# Nanobody variants against a Hyphomicrobiales phasin domain-containing protein

Target sequence: MEKPQTDDINVQMLKLRTALPIWGVEASDLVELARNAERAAASVDERTLQRMRALIETTTGWHNTLLYWEEQHAAPAMSADIRVLRASLNAMRSEVASAAMMFQK

Starting nanobody: EVQLVESGGGLVKPGGSLRLSCAASGFTLSDYSIAWFRQAPGKEREFVSKINIEGSTKYADSVKGRFTISRDNAKNSLYLQMNSLRAEDTAVYYCARPGIDPYGFPPIWGQGTLVTVSS

The two are predicted to dock like this:
Amino acid sequence: MEKPQTDDINVQMLKLRTALPIWGVEASDLVELARNAERAAASVDERTLQRMRALIETTTGWHNTLLYWEEQHAAPAMSADIRVLRASLNAMRSEVASAAMMFQK
Amino acid sequence: EVQLVESGGGLVKPGGSLRLSCAASGFTLSDYSIAWFRQAPGKEREFVSKINIEGSTKYADSVKGRFTISRDNAKNSLYLQMNSLRAEDTAVYYCARPGIDPYGFPPIWGQGTLVTVSS
């Protein structure tokens, strides 16, 4: 993967910060659906599983991108912000992944 | 066509009340968690409140006790009752259906309705 320029990183950081609040609502909804299905001894439907996979894949991709930028020292002035966003993505991903594993085969 | 349309915004004095509405078309509102967000000038869009599929509600700390989210399934509509309004509540308010791109599940946003709290 090619190392991005600082201006490109700024654009991507804004894109991520803008998306995170609604992704948080999506994650919360998916975890709740999974827990309700578990309590009812039921499965979740395929659309719900696809939503879980989409959130996990998207948040994993961003988490890995942010980790790569940290490891390469690509945007040192934004280092603290990158760490905060990466932690948020990791928490969201972990919660949904744990919920999704209850219904994996 | 999937759509959310907000209404009910306006100018109100501090301490006043407004009720915002959000009409959904092209999908059944009660099949999803639905949320209110707001964006004040020069600030990022922030979470206000949500109602889940089962009817449970959540609120940002800044609005807890003053705002009430509700849903009318027969009208396929979401509401936000805003009481004891303050200047810091001035913002464009959006309703949203959650989702995440790029897998064909994008969030759906309304166009927003402006609430101005001023003397």

The site on this phasin domain-containing protein is mostly helical. The starting nanobody's framework covers a hydrophobic patch formed by target Pro21, Ile22 and Val25. CDR1 and CDR2 lie near acidic target residues Asp29 and Glu32, while CDR3 reaches along the target helix carrying Arg47, Arg51, Ala54 and Thr58. Residues are numbered sequentially along each chain, not by an antibody scheme.

All structures and binding changes are computed rather than measured, and reflect how a structure prediction model rates each variant's interface. Each design is built on and compared with the current lead, initially the starting nanobody.

## Design 1: p.Ile100Leu

With p.Ile100Leu in CDR3, predicted affinity falls. Ile100 rests against target Trp23, Ala54, Leu55 and Thr58. Leucine is equally hydrophobic but branches farther from the backbone, which may suit this spot less well. The variant cannot be placed reliably on the target, so that remains a guess. The starting nanobody stays the current lead.

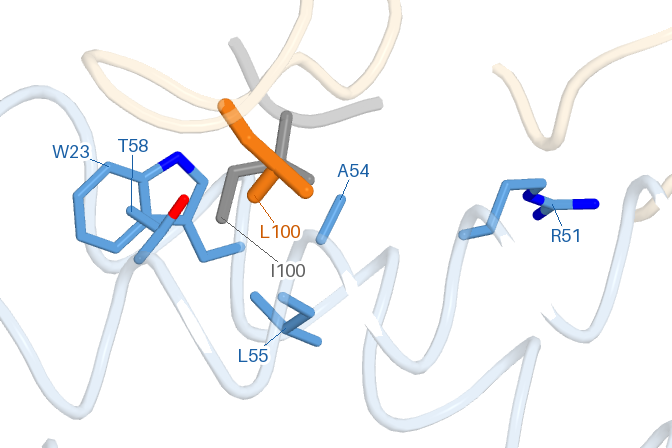
Binder p.Ile100Leu, with the old side chain in gray, the new one in orange and target Trp23, Arg51, Ala54, Leu55 and Thr58 in blue. Each close-up shows one of several predicted models, with close polar atoms joined by dashes; the text counts only contacts that most of the models share.

## Design 2: p.Phe105Tyr

The CDR3 substitution p.Phe105Tyr improves the modelled interface. Phe105 lies along target Arg47, Gln50, Arg51 and Ala54, whereas tyrosine sits against target Glu26 and Arg51. Its hydroxyl may make the ring a better match for these charged neighbours.

Elsewhere, binder Lys50 gains a salt bridge to target Asp29, and binder Arg97 is no longer close to the similarly charged target Arg47. Both changes could help, although packing is lost between binder Ser33 and target Asp29 and between binder Ile53 and target Leu33. This design becomes the current lead.

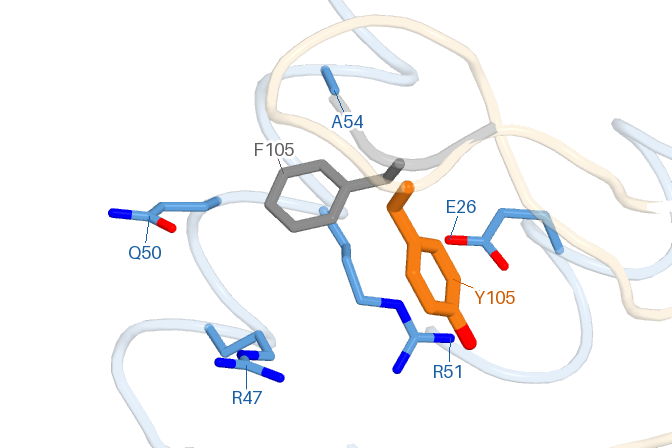
Binder p.Phe105Tyr beside target Glu26, Arg47, Gln50, Arg51 and Ala54.

## Design 3: p.Ile100Leu

Made alongside Tyr105, p.Ile100Leu lowers predicted affinity. Leucine touches the same target residues as isoleucine (Trp23, Ala54, Leu55 and Thr58), and binder Ala35 gains contact with target Val25. These contacts do not explain the decline. Ile100 is retained.

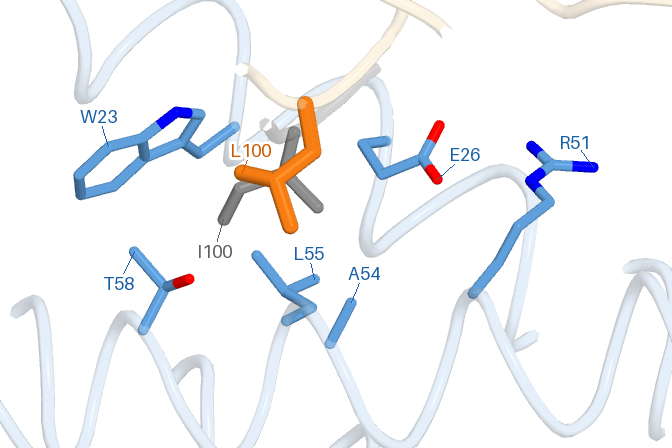
Binder p.Ile100Leu among target Trp23, Glu26, Arg51, Ala54, Leu55 and Thr58.

## Design 4: p.Ser33Leu

When p.Ser33Leu is introduced into CDR1, predicted affinity rises. Serine hydrogen-bonds to target Asp29; leucine instead packs against both Asp29 and Val25 of the target, plausibly extending the cover over the hydrophobic patch.

The nanobody also changes position. Its Asn52 now contacts and hydrogen-bonds to target Asp29, perhaps replacing the serine as a polar partner. Binder Lys50 gains packing against target Val25 but loses a hydrogen bond to target Ser28, and binder Glu44 gives up its salt bridge and packing with target Arg17. The current lead now carries Leu33 and Tyr105.

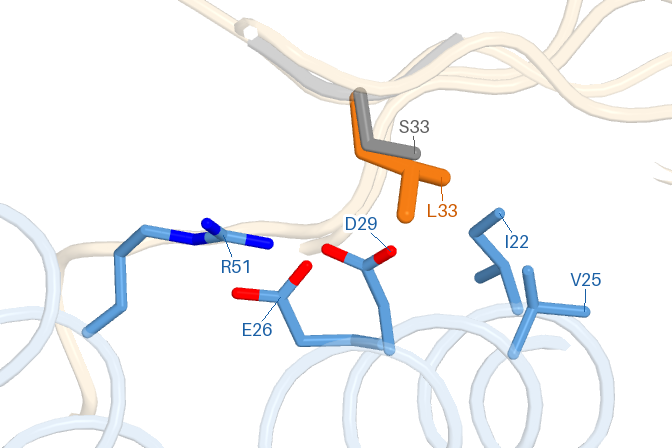
Binder p.Ser33Leu near target Ile22, Val25, Glu26 and Asp29, with the old binder laid onto the new pose.

## Design 5: p.Ile100Leu

In this new background, p.Ile100Leu leaves predicted affinity about the same. Ile100 now only grazes target Ala54. Leucine packs against that alanine, and binder Gly99 gains a backbone hydrogen bond to target Trp23. Side-chain shape probably matters less now that position 100 is less engaged. The current lead keeps isoleucine.

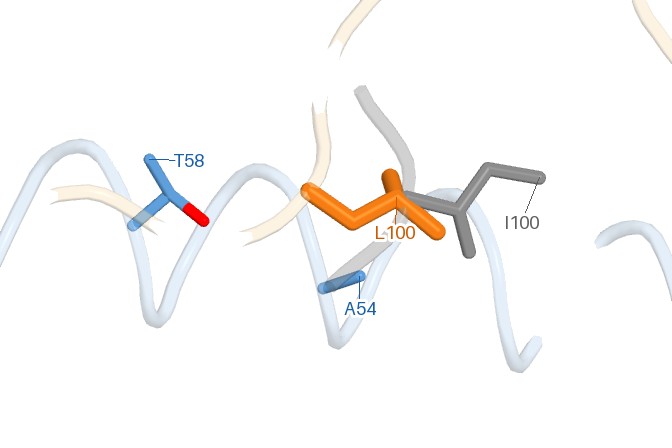
Binder p.Ile100Leu next to target Ala54 and Thr58.

## Design 6: p.Tyr103Asp

After p.Tyr103Asp in CDR3, the modelled interface is about as good as before. Tyr103 only brushes target Glu57 and Gly61, and the shorter aspartate makes no consistent contact, suggesting that the ring contributes little. Elsewhere, CDR2 gains contacts with target Leu33 and Asn36, while some packing on target Ile22, Val25 and Glu26 is lost. The substitution is not carried forward.

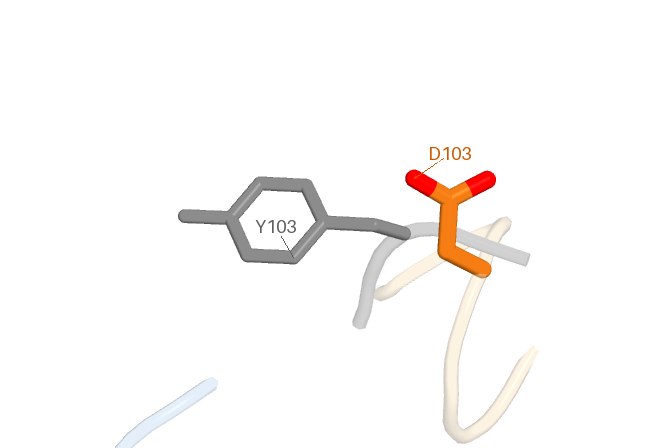
Binder p.Tyr103Asp, with the old binder laid onto the new pose and no target residue close enough to draw.

## Design 7: p.Gly99Arg

With p.Gly99Arg in CDR3, the modelled interface deteriorates. Glycine lightly touches target Trp23, while arginine lies against target Arg51. Binder Ile100 gains packing on target Trp23 and Leu55, but binder Pro107 leaves target Ala19, and binder Trp109 loses its hydrogen bond and packing with target Thr18. Adding a side chain may disturb how the loop and adjoining framework sit. Gly99 stays.

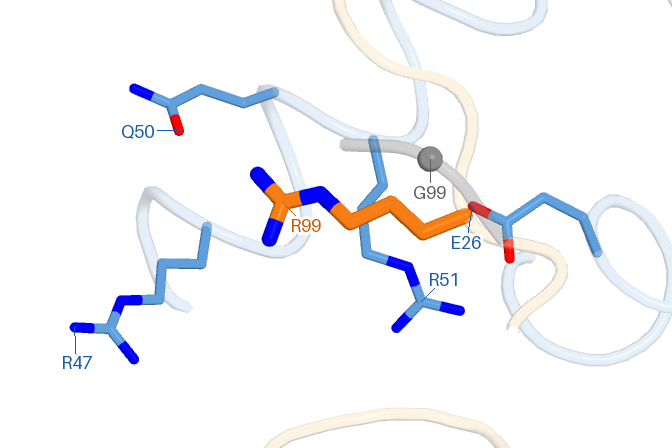
Binder p.Gly99Arg near target Glu26, Arg47, Gln50 and Arg51, with the old binder laid onto the new pose.

## Design 8: p.Ile53Glu

The CDR2 substitution p.Ile53Glu has little effect on predicted affinity. Isoleucine leans on target Arg47 and Arg51; glutamate forms salt bridges with both and still packs against Arg47. The charges are complementary, but the cost of drawing them out of water may cancel the benefit. The current lead is unchanged.

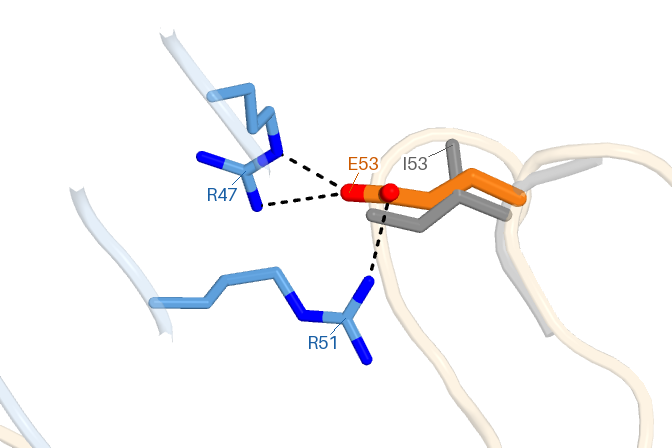
Binder p.Ile53Glu with target Arg47 and Arg51.

## Design 9: p.Pro107Trp

Introducing p.Pro107Trp near the end of CDR3 makes predicted affinity fall. The compact proline fits against target Ala19, Ile22 and Trp23, whereas tryptophan meets target Ile22 and Glu26 in an altered pose. Binder Leu33 and Lys50 come off target Val25, and binder Phe37 comes off target Pro21. The bulky ring seems to loosen the fit over the hydrophobic patch, despite new CDR2 packing on target Leu33. Pro107 is kept.

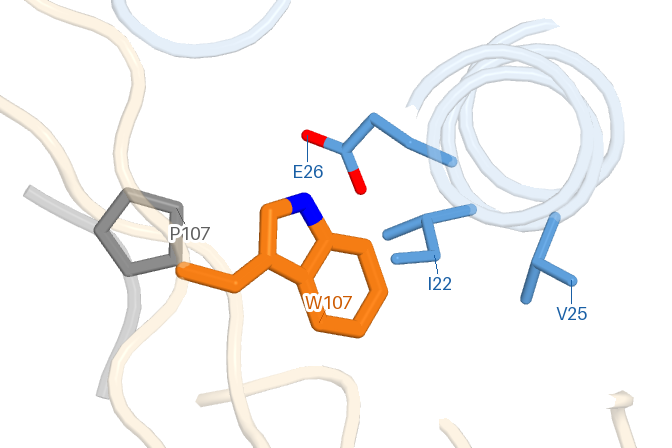
Binder p.Pro107Trp beside target Ile22, Val25 and Glu26, with the old binder laid onto the new pose.

## Design 10: p.Gly99Leu

With p.Gly99Leu in CDR3, predicted affinity falls sharply. Glycine's slight contact with target Trp23 disappears, and leucine finds no stable partner. Binder Ala96 loses target Ile22 and, as with arginine, binder Trp109 loses target Thr18. New CDR2 contacts with target Glu32, Leu33 and Asn36 do not compensate. Since charged and hydrophobic replacements both do harm, the loop probably needs glycine's small size or backbone freedom. The current lead stands.

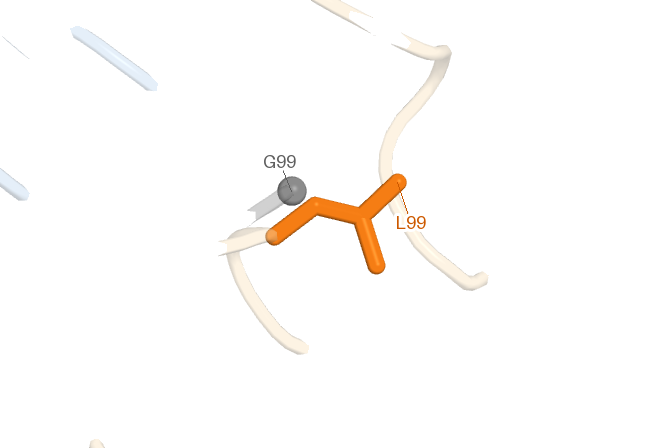
Binder p.Gly99Leu, with no target residue near enough to be shown.

## Design 11: p.Tyr103Lys

The CDR3 substitution p.Tyr103Lys leaves predicted affinity essentially level. Tyrosine skims target Glu57 and Gly61, and lysine scarcely reaches Glu57, forming no salt bridge. Contacts elsewhere change as they do with aspartate. Tolerance of either charge suggests a peripheral position. Tyr103 remains.

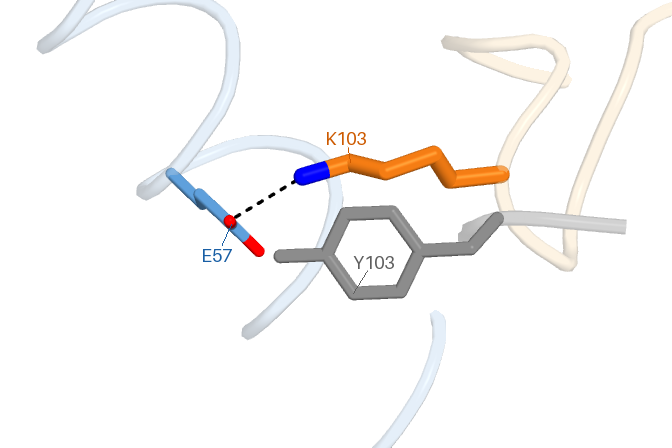
Binder p.Tyr103Lys near target Glu57, with the old binder laid onto the new pose.

## Design 12: p.Pro102Thr

Following p.Pro102Thr in CDR3, the modelled interface rates much the same. Proline rests on target Ala54, while threonine makes only marginal contact with target Thr58. Binder Ile100 gains packing against target Trp23 and Leu55, which may offset the loss. The current lead retains proline.

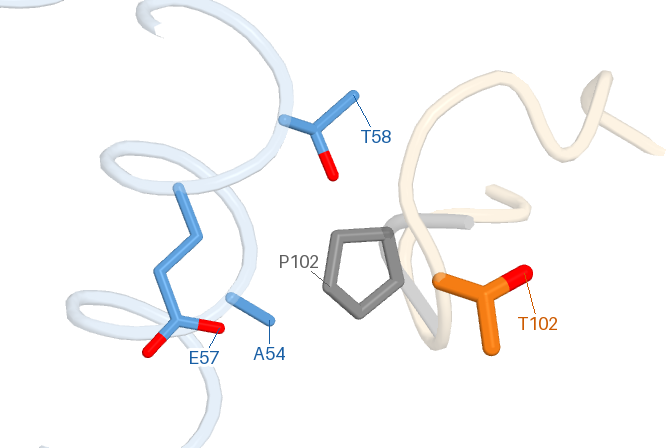
Binder p.Pro102Thr alongside target Ala54, Glu57 and Thr58.

## Design 13: p.Pro107Ala

With p.Pro107Ala in CDR3, predicted affinity holds roughly steady. Proline's packing on target Ala19, Ile22 and Trp23 dwindles to a faint contact with Ile22. The nanobody repositions, gaining CDR2 contacts with target Leu33 and Asn36 and losing some packing on target Ile22, Val25 and Glu26. Set beside tryptophan, alanine suggests that this position tolerates shrinking better than added bulk. It is not adopted.

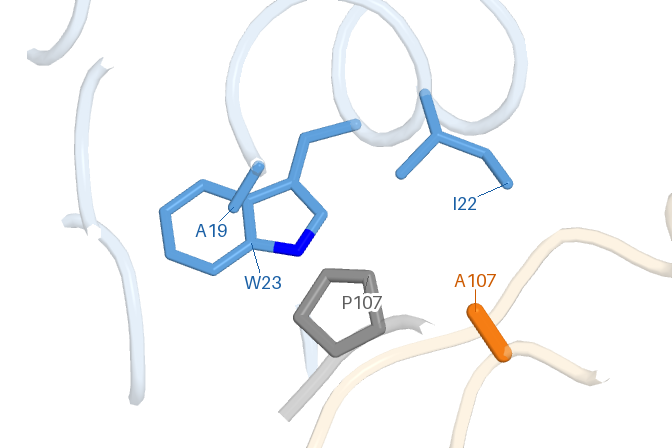
Binder p.Pro107Ala with target Ala19, Ile22 and Trp23.

## Design 14: p.Asn52Leu

When p.Asn52Leu is made in CDR2, the modelled interface deteriorates severely. Asn52 lies against target Asp29 and hydrogen-bonds to it. Leucine is similar in size, but its side chain cannot donate that bond and would put a nonpolar group beside a carboxylate. This explanation is an inference, because the model finds no dependable pose for the variant. Asn52 stays.

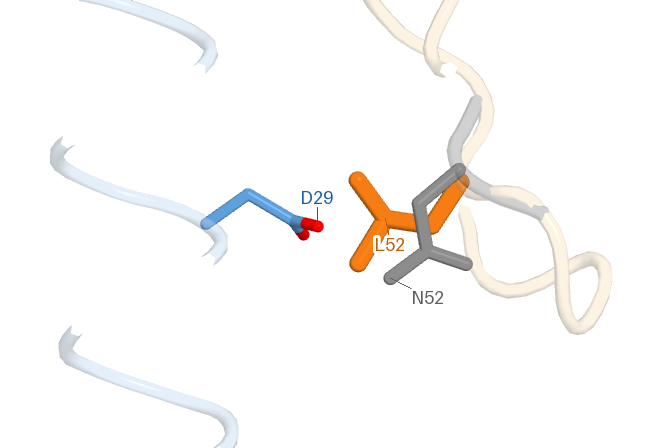
Binder p.Asn52Leu beside target Asp29, with the variant laid onto the earlier design's pose.

## Design 15: p.Leu33Phe

The CDR1 substitution p.Leu33Phe brings a large fall in predicted affinity. Leucine sits on target Val25 and Asp29, but phenylalanine lies against target Ile22 and Glu26 instead. Binder Pro98 loses its contacts with those same residues, and binder Asn52 stops packing against target Asp29. The ring appears too large for leucine's space and may displace its neighbours. The current lead keeps Leu33.

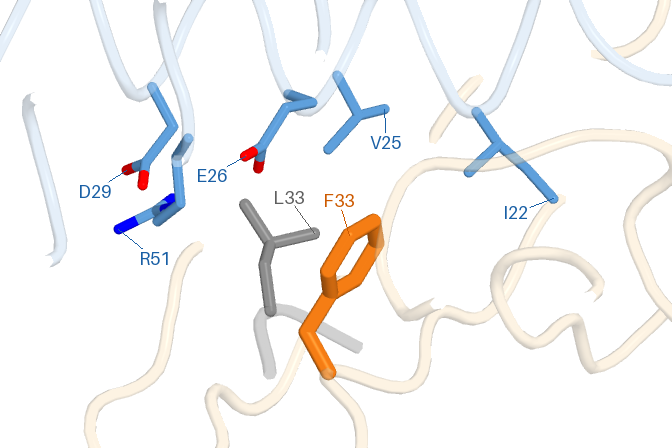
Binder p.Leu33Phe among target Ile22, Val25, Glu26, Asp29 and Arg51.

## Design 16: p.Asp31Lys

Reversing a CDR1 charge with p.Asp31Lys makes no appreciable difference to predicted affinity. Both residues hydrogen-bond to target Arg47 through their backbone, which probably explains why the side chain matters so little. Asp31 is retained.

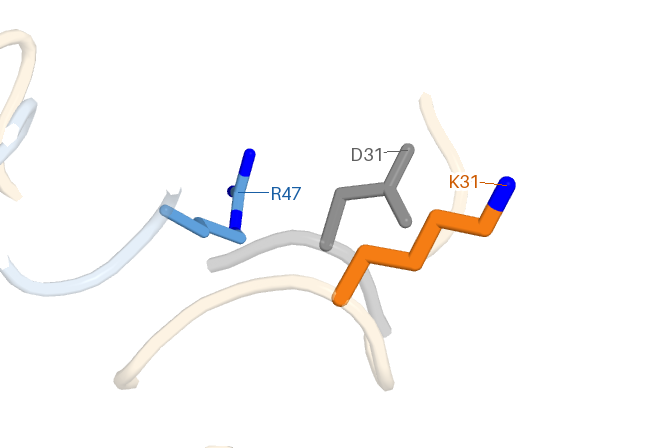
Binder p.Asp31Lys next to target Arg47.

## Design 17: p.Ile53Tyr

With p.Ile53Tyr in CDR2, the modelled interface neither improves nor deteriorates appreciably. Tyrosine keeps isoleucine's packing on target Arg47, loses that on target Arg51 and adds a hydrogen bond to Asp45 in a target loop. The exchange appears roughly even, and the current lead stands.

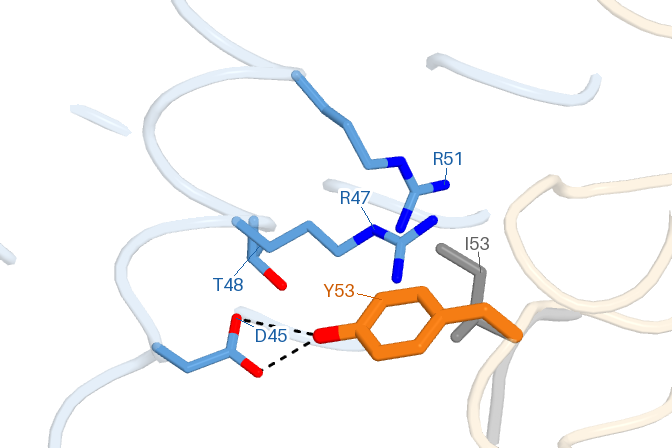
Binder p.Ile53Tyr near target Asp45, Arg47, Thr48 and Arg51.

## The final lead

Design 4, carrying p.Ser33Leu and p.Phe105Tyr, is the best overall. Its modelled interface is far better than the starting nanobody's and is predicted with moderate confidence.

Final sequence: EVQLVESGGGLVKPGGSLRLSCAASGFTLSDYLIAWFRQAPGKEREFVSKINIEGSTKYADSVKGRFTISRDNAKNSLYLQMNSLRAEDTAVYYCARPGIDPYGYPPIWGQGTLVTVSS

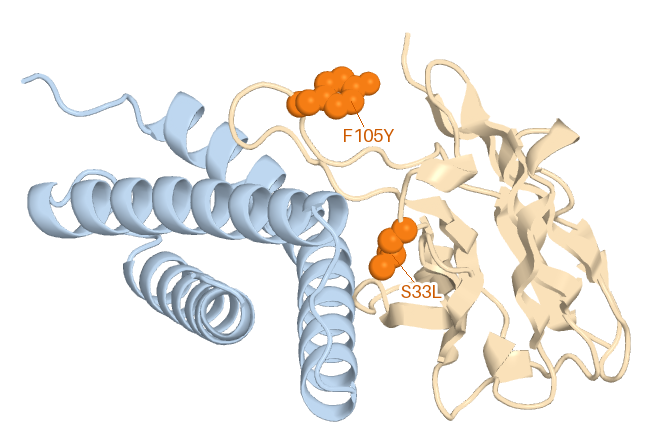
The whole final complex, with the target in pale blue, the binder in pale orange and the substituted binder side chains Leu33 and Tyr105 as orange spheres.

## What this target wants from a binder

The predictions favor close hydrophobic cover over target Pro21, Ile22 and Val25, supplied by binder Leu33, Phe37, Phe47, Ala96, Pro98, Pro107 and Trp109. Binder position 33 does best with leucine rather than small, polar serine or bulky phenylalanine. At the patch's edges, binder Trp109 hydrogen-bonds to the backbone of target Thr18, and target Asp29 takes a salt bridge from binder Lys50 and a hydrogen bond from binder Asn52. Tyrosine is preferred to phenylalanine at binder position 105, although that comparison precedes the change of pose.

Binder positions 31, 53, 102 and 103 accept the replacements tried without a predicted gain, even where salt bridges or hydrogen bonds are added. Position 100 prefers isoleucine to leucine only in the earlier pose, where it is well packed. The predictions favor keeping glycine at binder position 99 and a compact residue at 107, and avoiding a bulky ring at 33 or a nonpolar replacement for Asn52.